# Nanobody variants against DNA polymerase III subunit chi

Target, DNA polymerase III subunit chi from Gammaproteobacteria: MTRVDFYQIESDEDPMLFTCRLIDKVYRKGHQIYIHTQNELDSSTLDDLLWTFRPERFIPHCRYTDKFEAPIKIGCHSEPEEHQDVLVNMANLVPDFFSRFERVAEIVPRSESSRDQARTNFRFYQERGYPLKYHKMPGQ

Starting nanobody, numbered sequentially along its chain: QLQLVESGGGLVQAGGSMRLSCAASGTFGIYGAGWHRQAPGKQRELVAKIYGETTYYDDSVKGRFTISRDNTKNTVYLQMNSLKVEDTAVYYCAATDDADPDELYWGQGTQVTVSS

Predicted complex (target, then binder):
């Protein structure tokens, strides 16, 4: 059964950089990761940051439009076929394919609108009986 | 462990082209690779990276530089076109191997000088 973890960002850290650090940590533990973003701009921003936030590392990733697969895949408006391990949700709504994954990480930026949406998403999972944890993240 | 040897640097006039090569030796193939550069008095900066068929370029070189690799030769290339004086730097190849993708190996560097 899919396990769900909410990561509420408490610091002024850029949510994209926070997400890059989480992706790196989860990847180094041996997981495959699909990141669901709100739109193409966010996908492009995250893609560039994964190349650059730690220049001395190679974080193997691709976009849903690429013709090859990587352990880490970024998409929006799409459902992945081969990634079933970790879903990182950076979009507002819970994607309808979330239950195909073993784990879901919900990223909650600091803004009131993001936290309101997170409460709605938390209730969505809770009402359906998914195991839930909520983590308040003090930052780097 | 990888050992990396760059070649192909030198003097070129602005608007010209140059191709850098980075030959890797080791037990395993290249997992990911990149080019960095360091101009006099500046910090080393990322120029381009390659993993599989996907690439990244710094905005200052986008459209002018192309990173590529030949896995049969275990070699990474940087094709540099429309060179500018500000591209003058020591260029370093960096790569990881399939056995330890988290450890980055560096070449010795090759000088590229663009004259006006």
């Amino acid at each position: 059964m899919t396990r769900v973890d909410f990561y509420q960002i408490e610091s002024d850290e850029d949510p994209m950089l926070f997400t890059c650090r989480l992706i790196d940590k989860v990847y180094r533990k041996g997981h495959q990761i699909y990141i669901h973003t709100q739109n193409e701009l966010d996908s492009s921003t995250l893609d560039d940051l994964l190349w650059t936030f730690r220049p001395e590392r190679f974080i193997p990733h691709c976009r849903y439009t690429d013709k090859f697969e990587a352990p880490i895949k970024i998409g929006c408006h799409s459902e992945p076929e081969e990634h079933q391990d970790v879903l990182v949700n950076m979009a507002n709504l819970v994607p309808d394919f979330f239950s195909r994954f073993e784990r879901v990480a919900e990223i909650v930026p600091r803004s009131e609108s993001s936290r309101d949406q997170a409460r709605t998403n938390f209730r969505f999972y809770q009402e359906r009986g998914y195991p839930l944890k909520y983590h308040k993240m003090p930052g780097q | 462990q990888l050992q990396l040897v760059e070649s192909g640097g030198g003097l070129v006039q602005a608007g010209g082209s140059m191709r850098l090569s980075c030959a890797a030796s080791g037990t395993f193939g290249i997992y990911g690779a990149g080019w960095h550069r360091q101009a006099p008095g500046k910090q080393r900066e990322l120029v381009a990276k390659i993993y599989g068929e996907t690439t990244y370029y710094d905005d200052s070189v986008k459209g002018r530089f192309t990173i590529s690799r030949d896995n049969t030769k275990n070699t990474v290339y940087l094709q540099m076109n429309s060179l500018k004086v500000e591209d003058t730097a020591v260029y370093y190849c960096a790569a990881t191997d399939d056995a330890d993708p988290d450890e980055l190996y560096w070449g010795q560097g090759t000088q590229v000088t663009v004259s006006s």

Every structure and outcome here reflects how a prediction model sees the interface, and none is a laboratory measurement.

## CDR2 and the CDR3 edge

T54G, in CDR2, leaves predicted binding essentially unchanged. The threonine rests against target F68, whereas glycine only grazes target W51 and F68, so that packing seems dispensable. The starting design remains the reference, the best design so far.

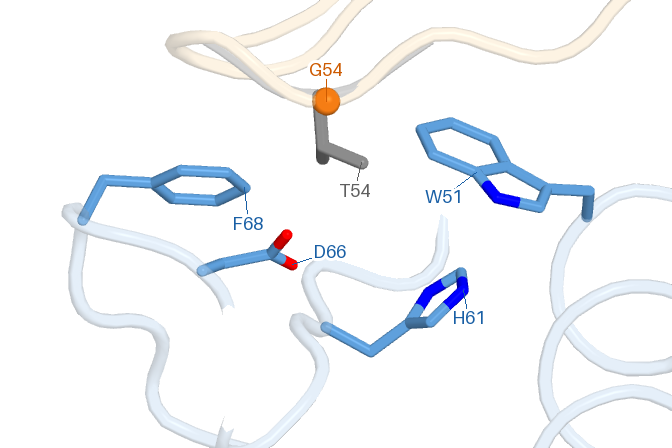
T54G beside target W51, D66 and F68, with the old side chain in gray, the new residue in orange and target residues in blue. Dashes in these pictures mark polar contacts in a single prediction; the discussion ignores those that don't recur across predictions.

K49E, also in CDR2, makes the modelled interaction much weaker. The lysine lies against target W51 and hydrogen-bonds to the backbone of target W51, P55 and R57; the variant has no reliable pose. Glutamate cannot donate hydrogen bonds to backbone carbonyls, which probably explains the loss.

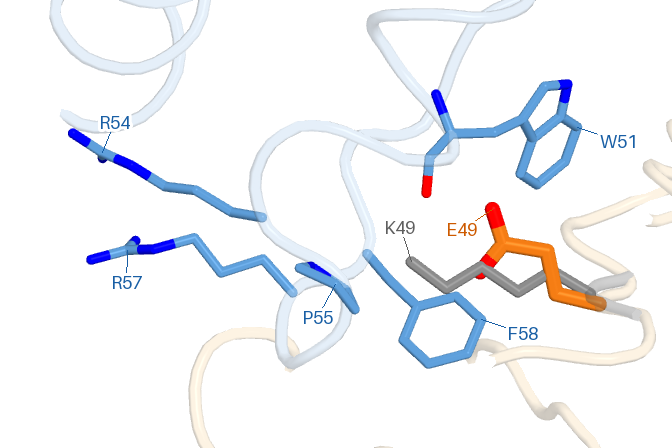
K49E laid onto the reference pose, with target W51, P55 and R57.

With G52L in CDR2, predicted affinity decreases. Glycine only brushes target F68, and leucine packs against it. The added contact does not explain the result, though the loop may need glycine's backbone freedom.

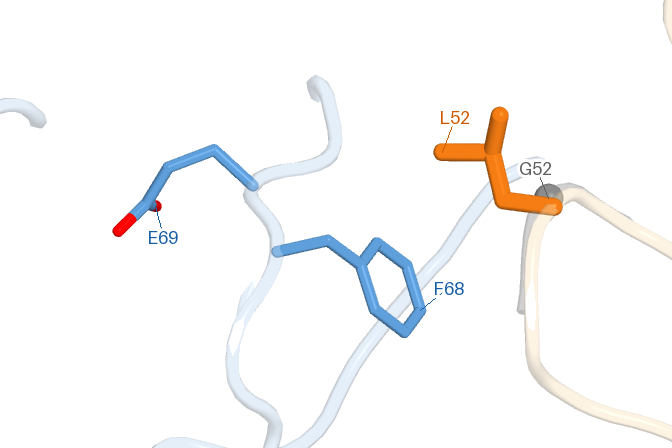
G52L next to target F68 and E69.

L104T, in CDR3, improves predicted binding. Leucine simply leans on target E56, while threonine hydrogen-bonds to that residue's backbone. A small hydroxyl-bearing side chain plausibly suits this polar spot better than a hydrocarbon. The variant becomes the reference.

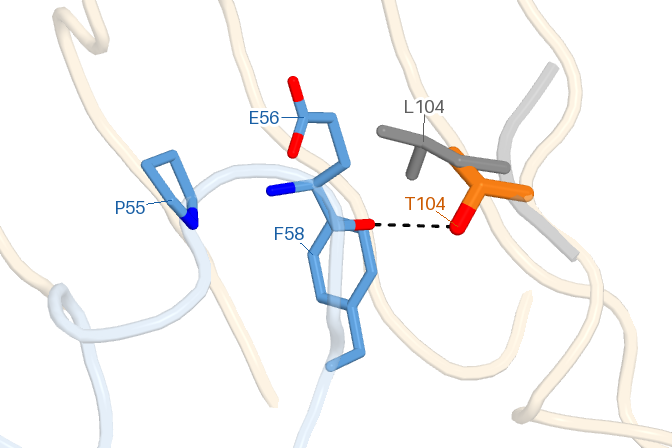
L104T with target P55, E56 and F58.

The CDR2 variant Y51T is a poorer predicted binder. The tyrosine spans target W51, P60, F68 and A70, and threonine reaches only W51 and P60. The cost could come from the shorter reach or from placing a hydroxyl against nonpolar rings.

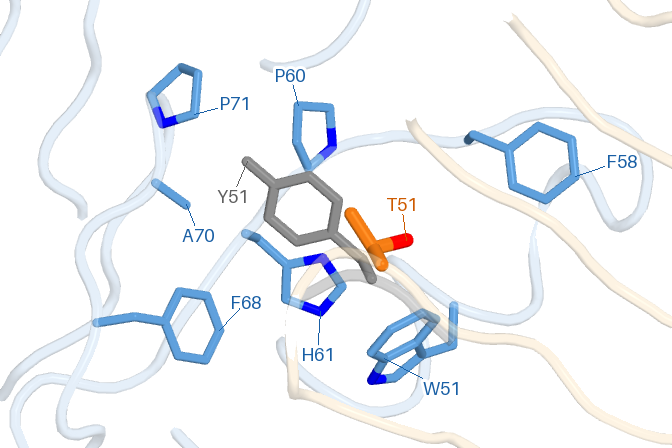
Y51T among target W51, P60, F68 and A70.

Predicted binding is sharply reduced by Y56L in CDR2. The tyrosine sits against target W51 and T52, and with leucine the nanobody cannot be placed confidently. This helical patch may need a broad aromatic face.

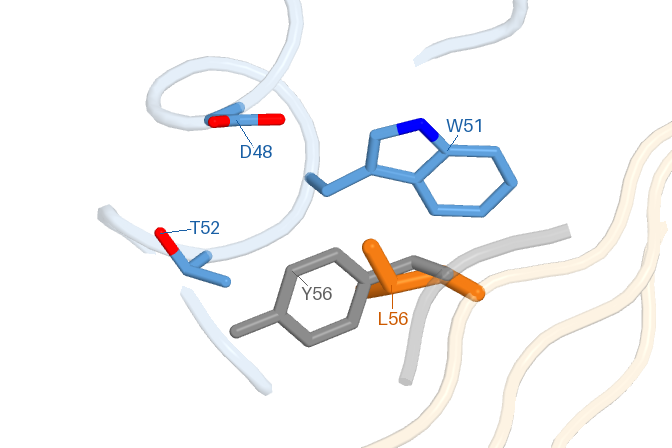
Y56L near target D48, W51 and T52.

T54G, now made alongside L104T, increases predicted affinity and is carried forward. In this background threonine contacts both target W51 and F68, which glycine hardly reaches. Removing the side chain may ease crowding, but the contacts do not clearly explain why the same mutation is neutral in the starting design.

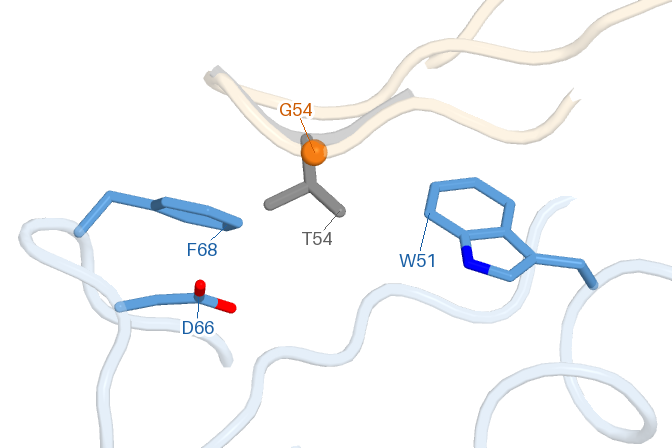
T54G with target W51, D66 and F68.

G54Y gives a far poorer predicted binder. Where glycine makes little contact, tyrosine presses on target W51, C62, D66 and F68 and hydrogen-bonds to the F68 backbone. These gains do not account for the outcome; fitting the ring may strain CDR2.

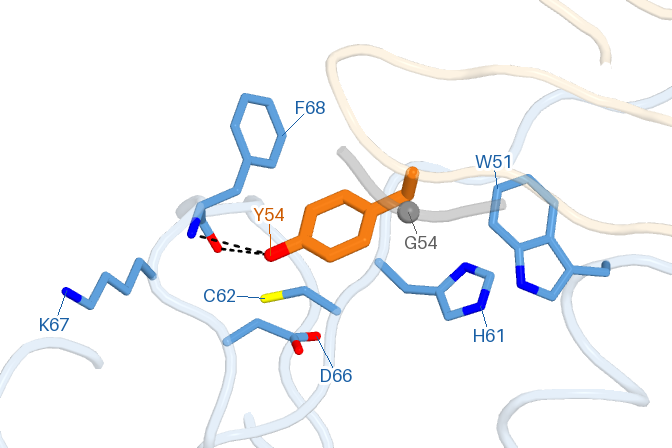
G54Y among target W51, C62, D66 and F68.

## Around target F58

Predicted affinity decreases steeply with G32D in CDR1. Glycine lies at the fringe of target F58, whereas aspartate forms a salt bridge with target K25 in a different pose. A charge is probably unwelcome beside the phenyl ring, and the new ion pair does not make up for the rearrangement.

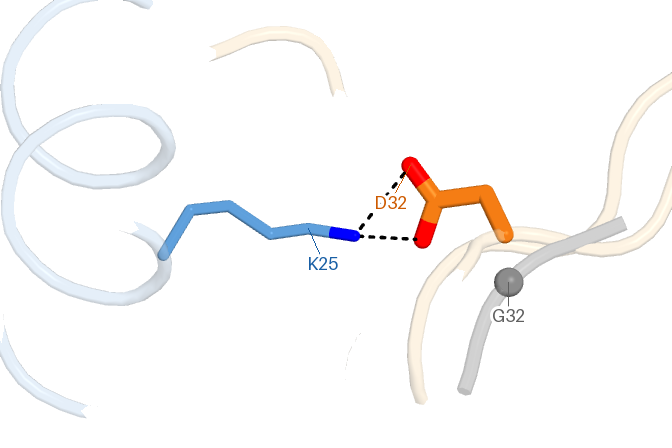
G32D and target K25, with the earlier binder laid onto the variant's pose.

T96L, in CDR3, weakens the modelled interaction. Both side chains pack against target F58, but binder Y31 loses target P60 while binder H36 gains contact with target E56. The longer leucine may tilt the nanobody away from its CDR1 contact.

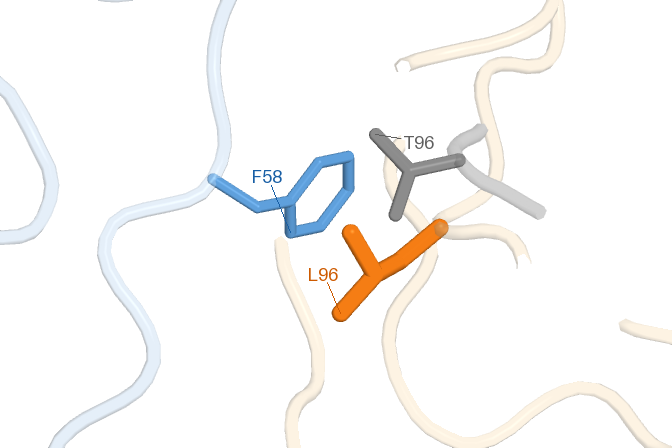
T96L beside target F58.

G34L, in CDR1, reduces predicted binding. Leucine meets target F58, which glycine only skims, and binder H36 and L46 gain contacts along target P55 and E56. In exchange, binder Y31 leaves target P60, and binder K49 and T104 lose their hydrogen bonds to the backbone of target P55 and E56, respectively. The bulk appears to trade well-placed hydrogen bonds for less useful contacts.

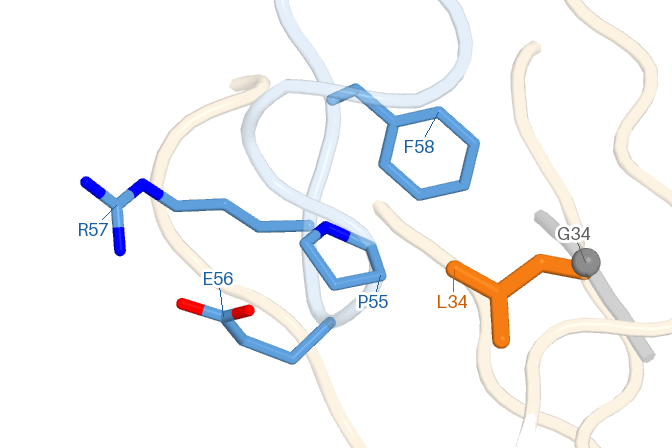
G34L with target P55, E56, R57 and F58.

## The surface from target W51 to F68

With G54K, the modelled interaction gets weaker. Unlike glycine, lysine forms salt bridges with target D47 and D66 and lies along target W51 and F68. However, binder L46 loses target T52 and binder E53 loses target F68, suggesting that a long side chain here disturbs the surrounding fit.

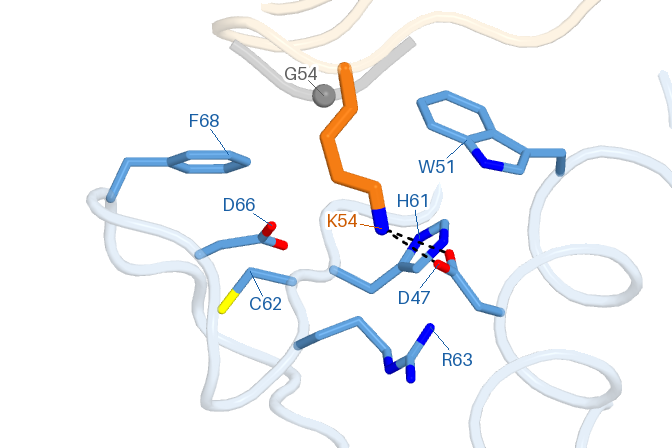
G54K among target D47, W51, D66 and F68.

E53V, in CDR2, greatly reduces predicted binding. Glutamate and valine both rest on target F68, so the contacts offer no explanation. One possibility is that a beta-branched residue fits this loop's backbone badly.

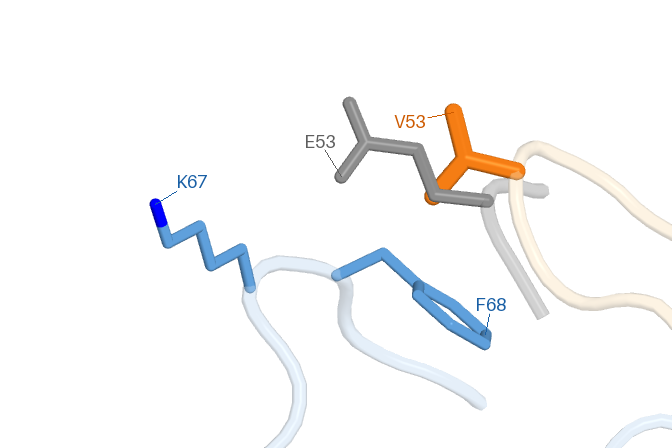
E53V next to target K67 and F68.

G32Y makes a poorer predicted binder. In place of glycine's faint contact with target F58, tyrosine covers target W51, F58, I59 and P60, but binder framework residues H36 and L46 lose target P55 and T52, respectively. The ring may act as a wedge that holds the framework away.

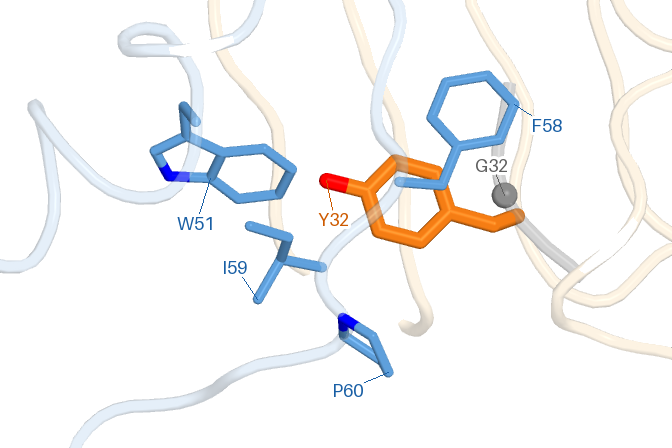
G32Y with target W51, F58, I59 and P60.

Y51V strengthens the modelled interaction and joins T54G/L104T in the reference. Valine keeps the tyrosine's contacts with target W51 and P60, gives up F68 and A70, and adds F58. Elsewhere, binder L46 now meets target P55 and binder D102 meets target R28. Valine is close to threonine in shape, so the contrast with Y51T suggests that this patch prefers a nonpolar group and does not need the reach. The comparison is imperfect, since only the valine variant carries T54G.

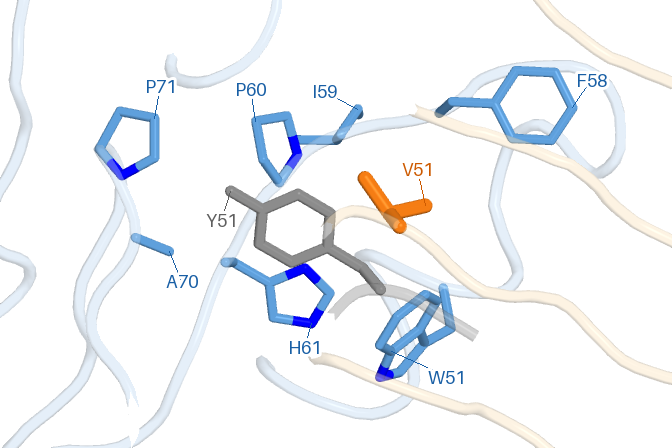
Y51V among target W51, F58, P60 and A70.

Predicted affinity falls a long way with K49W. In the reference, lysine hydrogen-bonds to the backbone of target W51, R54, P55 and R57 and nestles against W51, P55 and F58. Tryptophan yields no dependable pose, presumably because its rigid ring cannot replace a slender chain tipped with a charged donor.

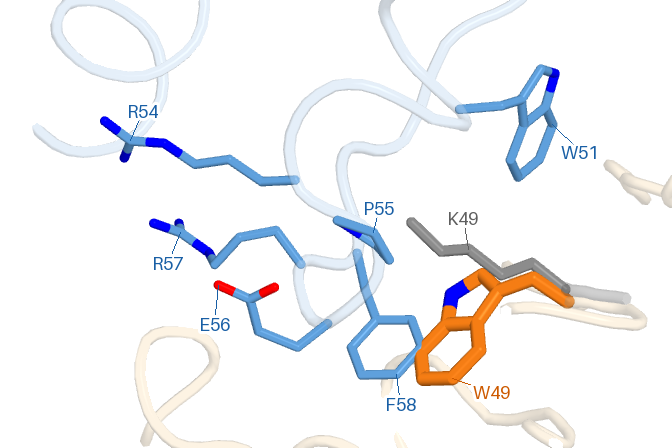
K49W laid onto the reference pose, with target W51, R54, P55, R57 and F58.

## The rim of the interface in CDR3 and CDR2

D97S, in CDR3, makes no appreciable difference to predicted binding and is not kept. Neither aspartate nor serine holds a consistent contact with the target, which fits the neutral outcome.

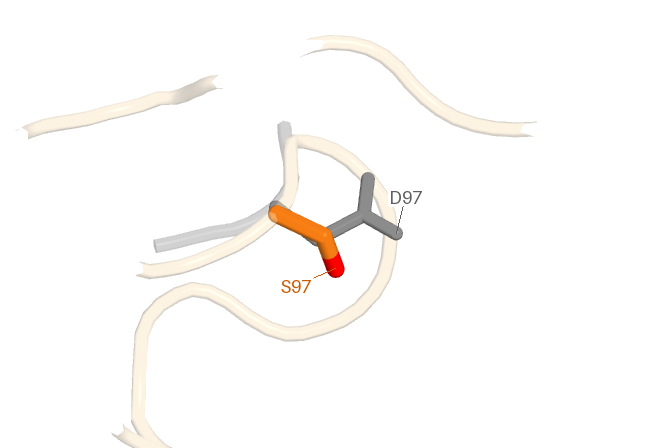
D97S, with no target residue near enough to draw.

The modelled interaction gets much weaker with G54W. Tryptophan spreads over target W51, C62, F68 and A70 and hydrogen-bonds to target D66, where glycine scarcely engages the surface. As with tyrosine and lysine, the added contacts seem not to repay the cost of fitting a large side chain into this loop.

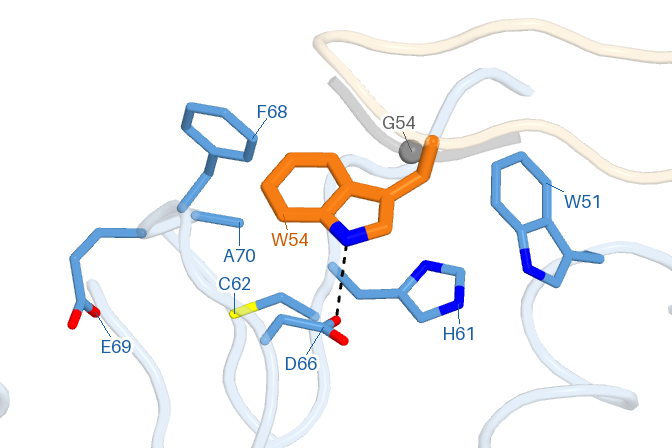
G54W among target W51, C62, D66, F68 and A70.

## The whole interface

The best design of the series is Y51V/T54G/L104T, a far better predicted binder than the start, with a confidently modelled interface.

Its sequence: QLQLVESGGGLVQAGGSMRLSCAASGTFGIYGAGWHRQAPGKQRELVAKIVGEGTYYDDSVKGRFTISRDNTKNTVYLQMNSLKVEDTAVYYCAATDDADPDETYWGQGTQVTVSS

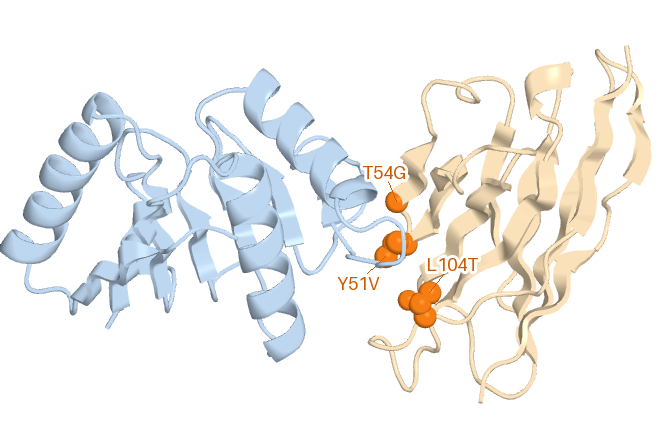
The whole complex, with the target in pale blue, the binder in pale orange and Y51V/T54G/L104T as orange spheres.

The predictions favor a binder that grips the target's backbone between W51 and R57 while covering the nonpolar side chains of target W51, F58 and P60. For the backbone, they favor lysine at binder position 49 and a small hydrogen-bonding threonine at 104. For packing, they favor an aromatic tyrosine at binder position 56, a compact nonpolar valine at 51, and threonine over leucine at 96. Binder E53, against target F68, is much preferred to valine. Binder Y31 on target P60, binder H36 and L46 on target P55, and a salt bridge from binder D102 to target R28 complete the interface, although no mutation tests them directly.

The predictions also favor leaving room, with glycine at binder positions 32, 34, 52 and 54. They argue against bulk at those sites, especially aromatic rings at 54, against a negative charge at 32 or 49, and against trading lysine 49 for a large ring. On this surface, extra contacts from a larger side chain often come with weaker predicted binding.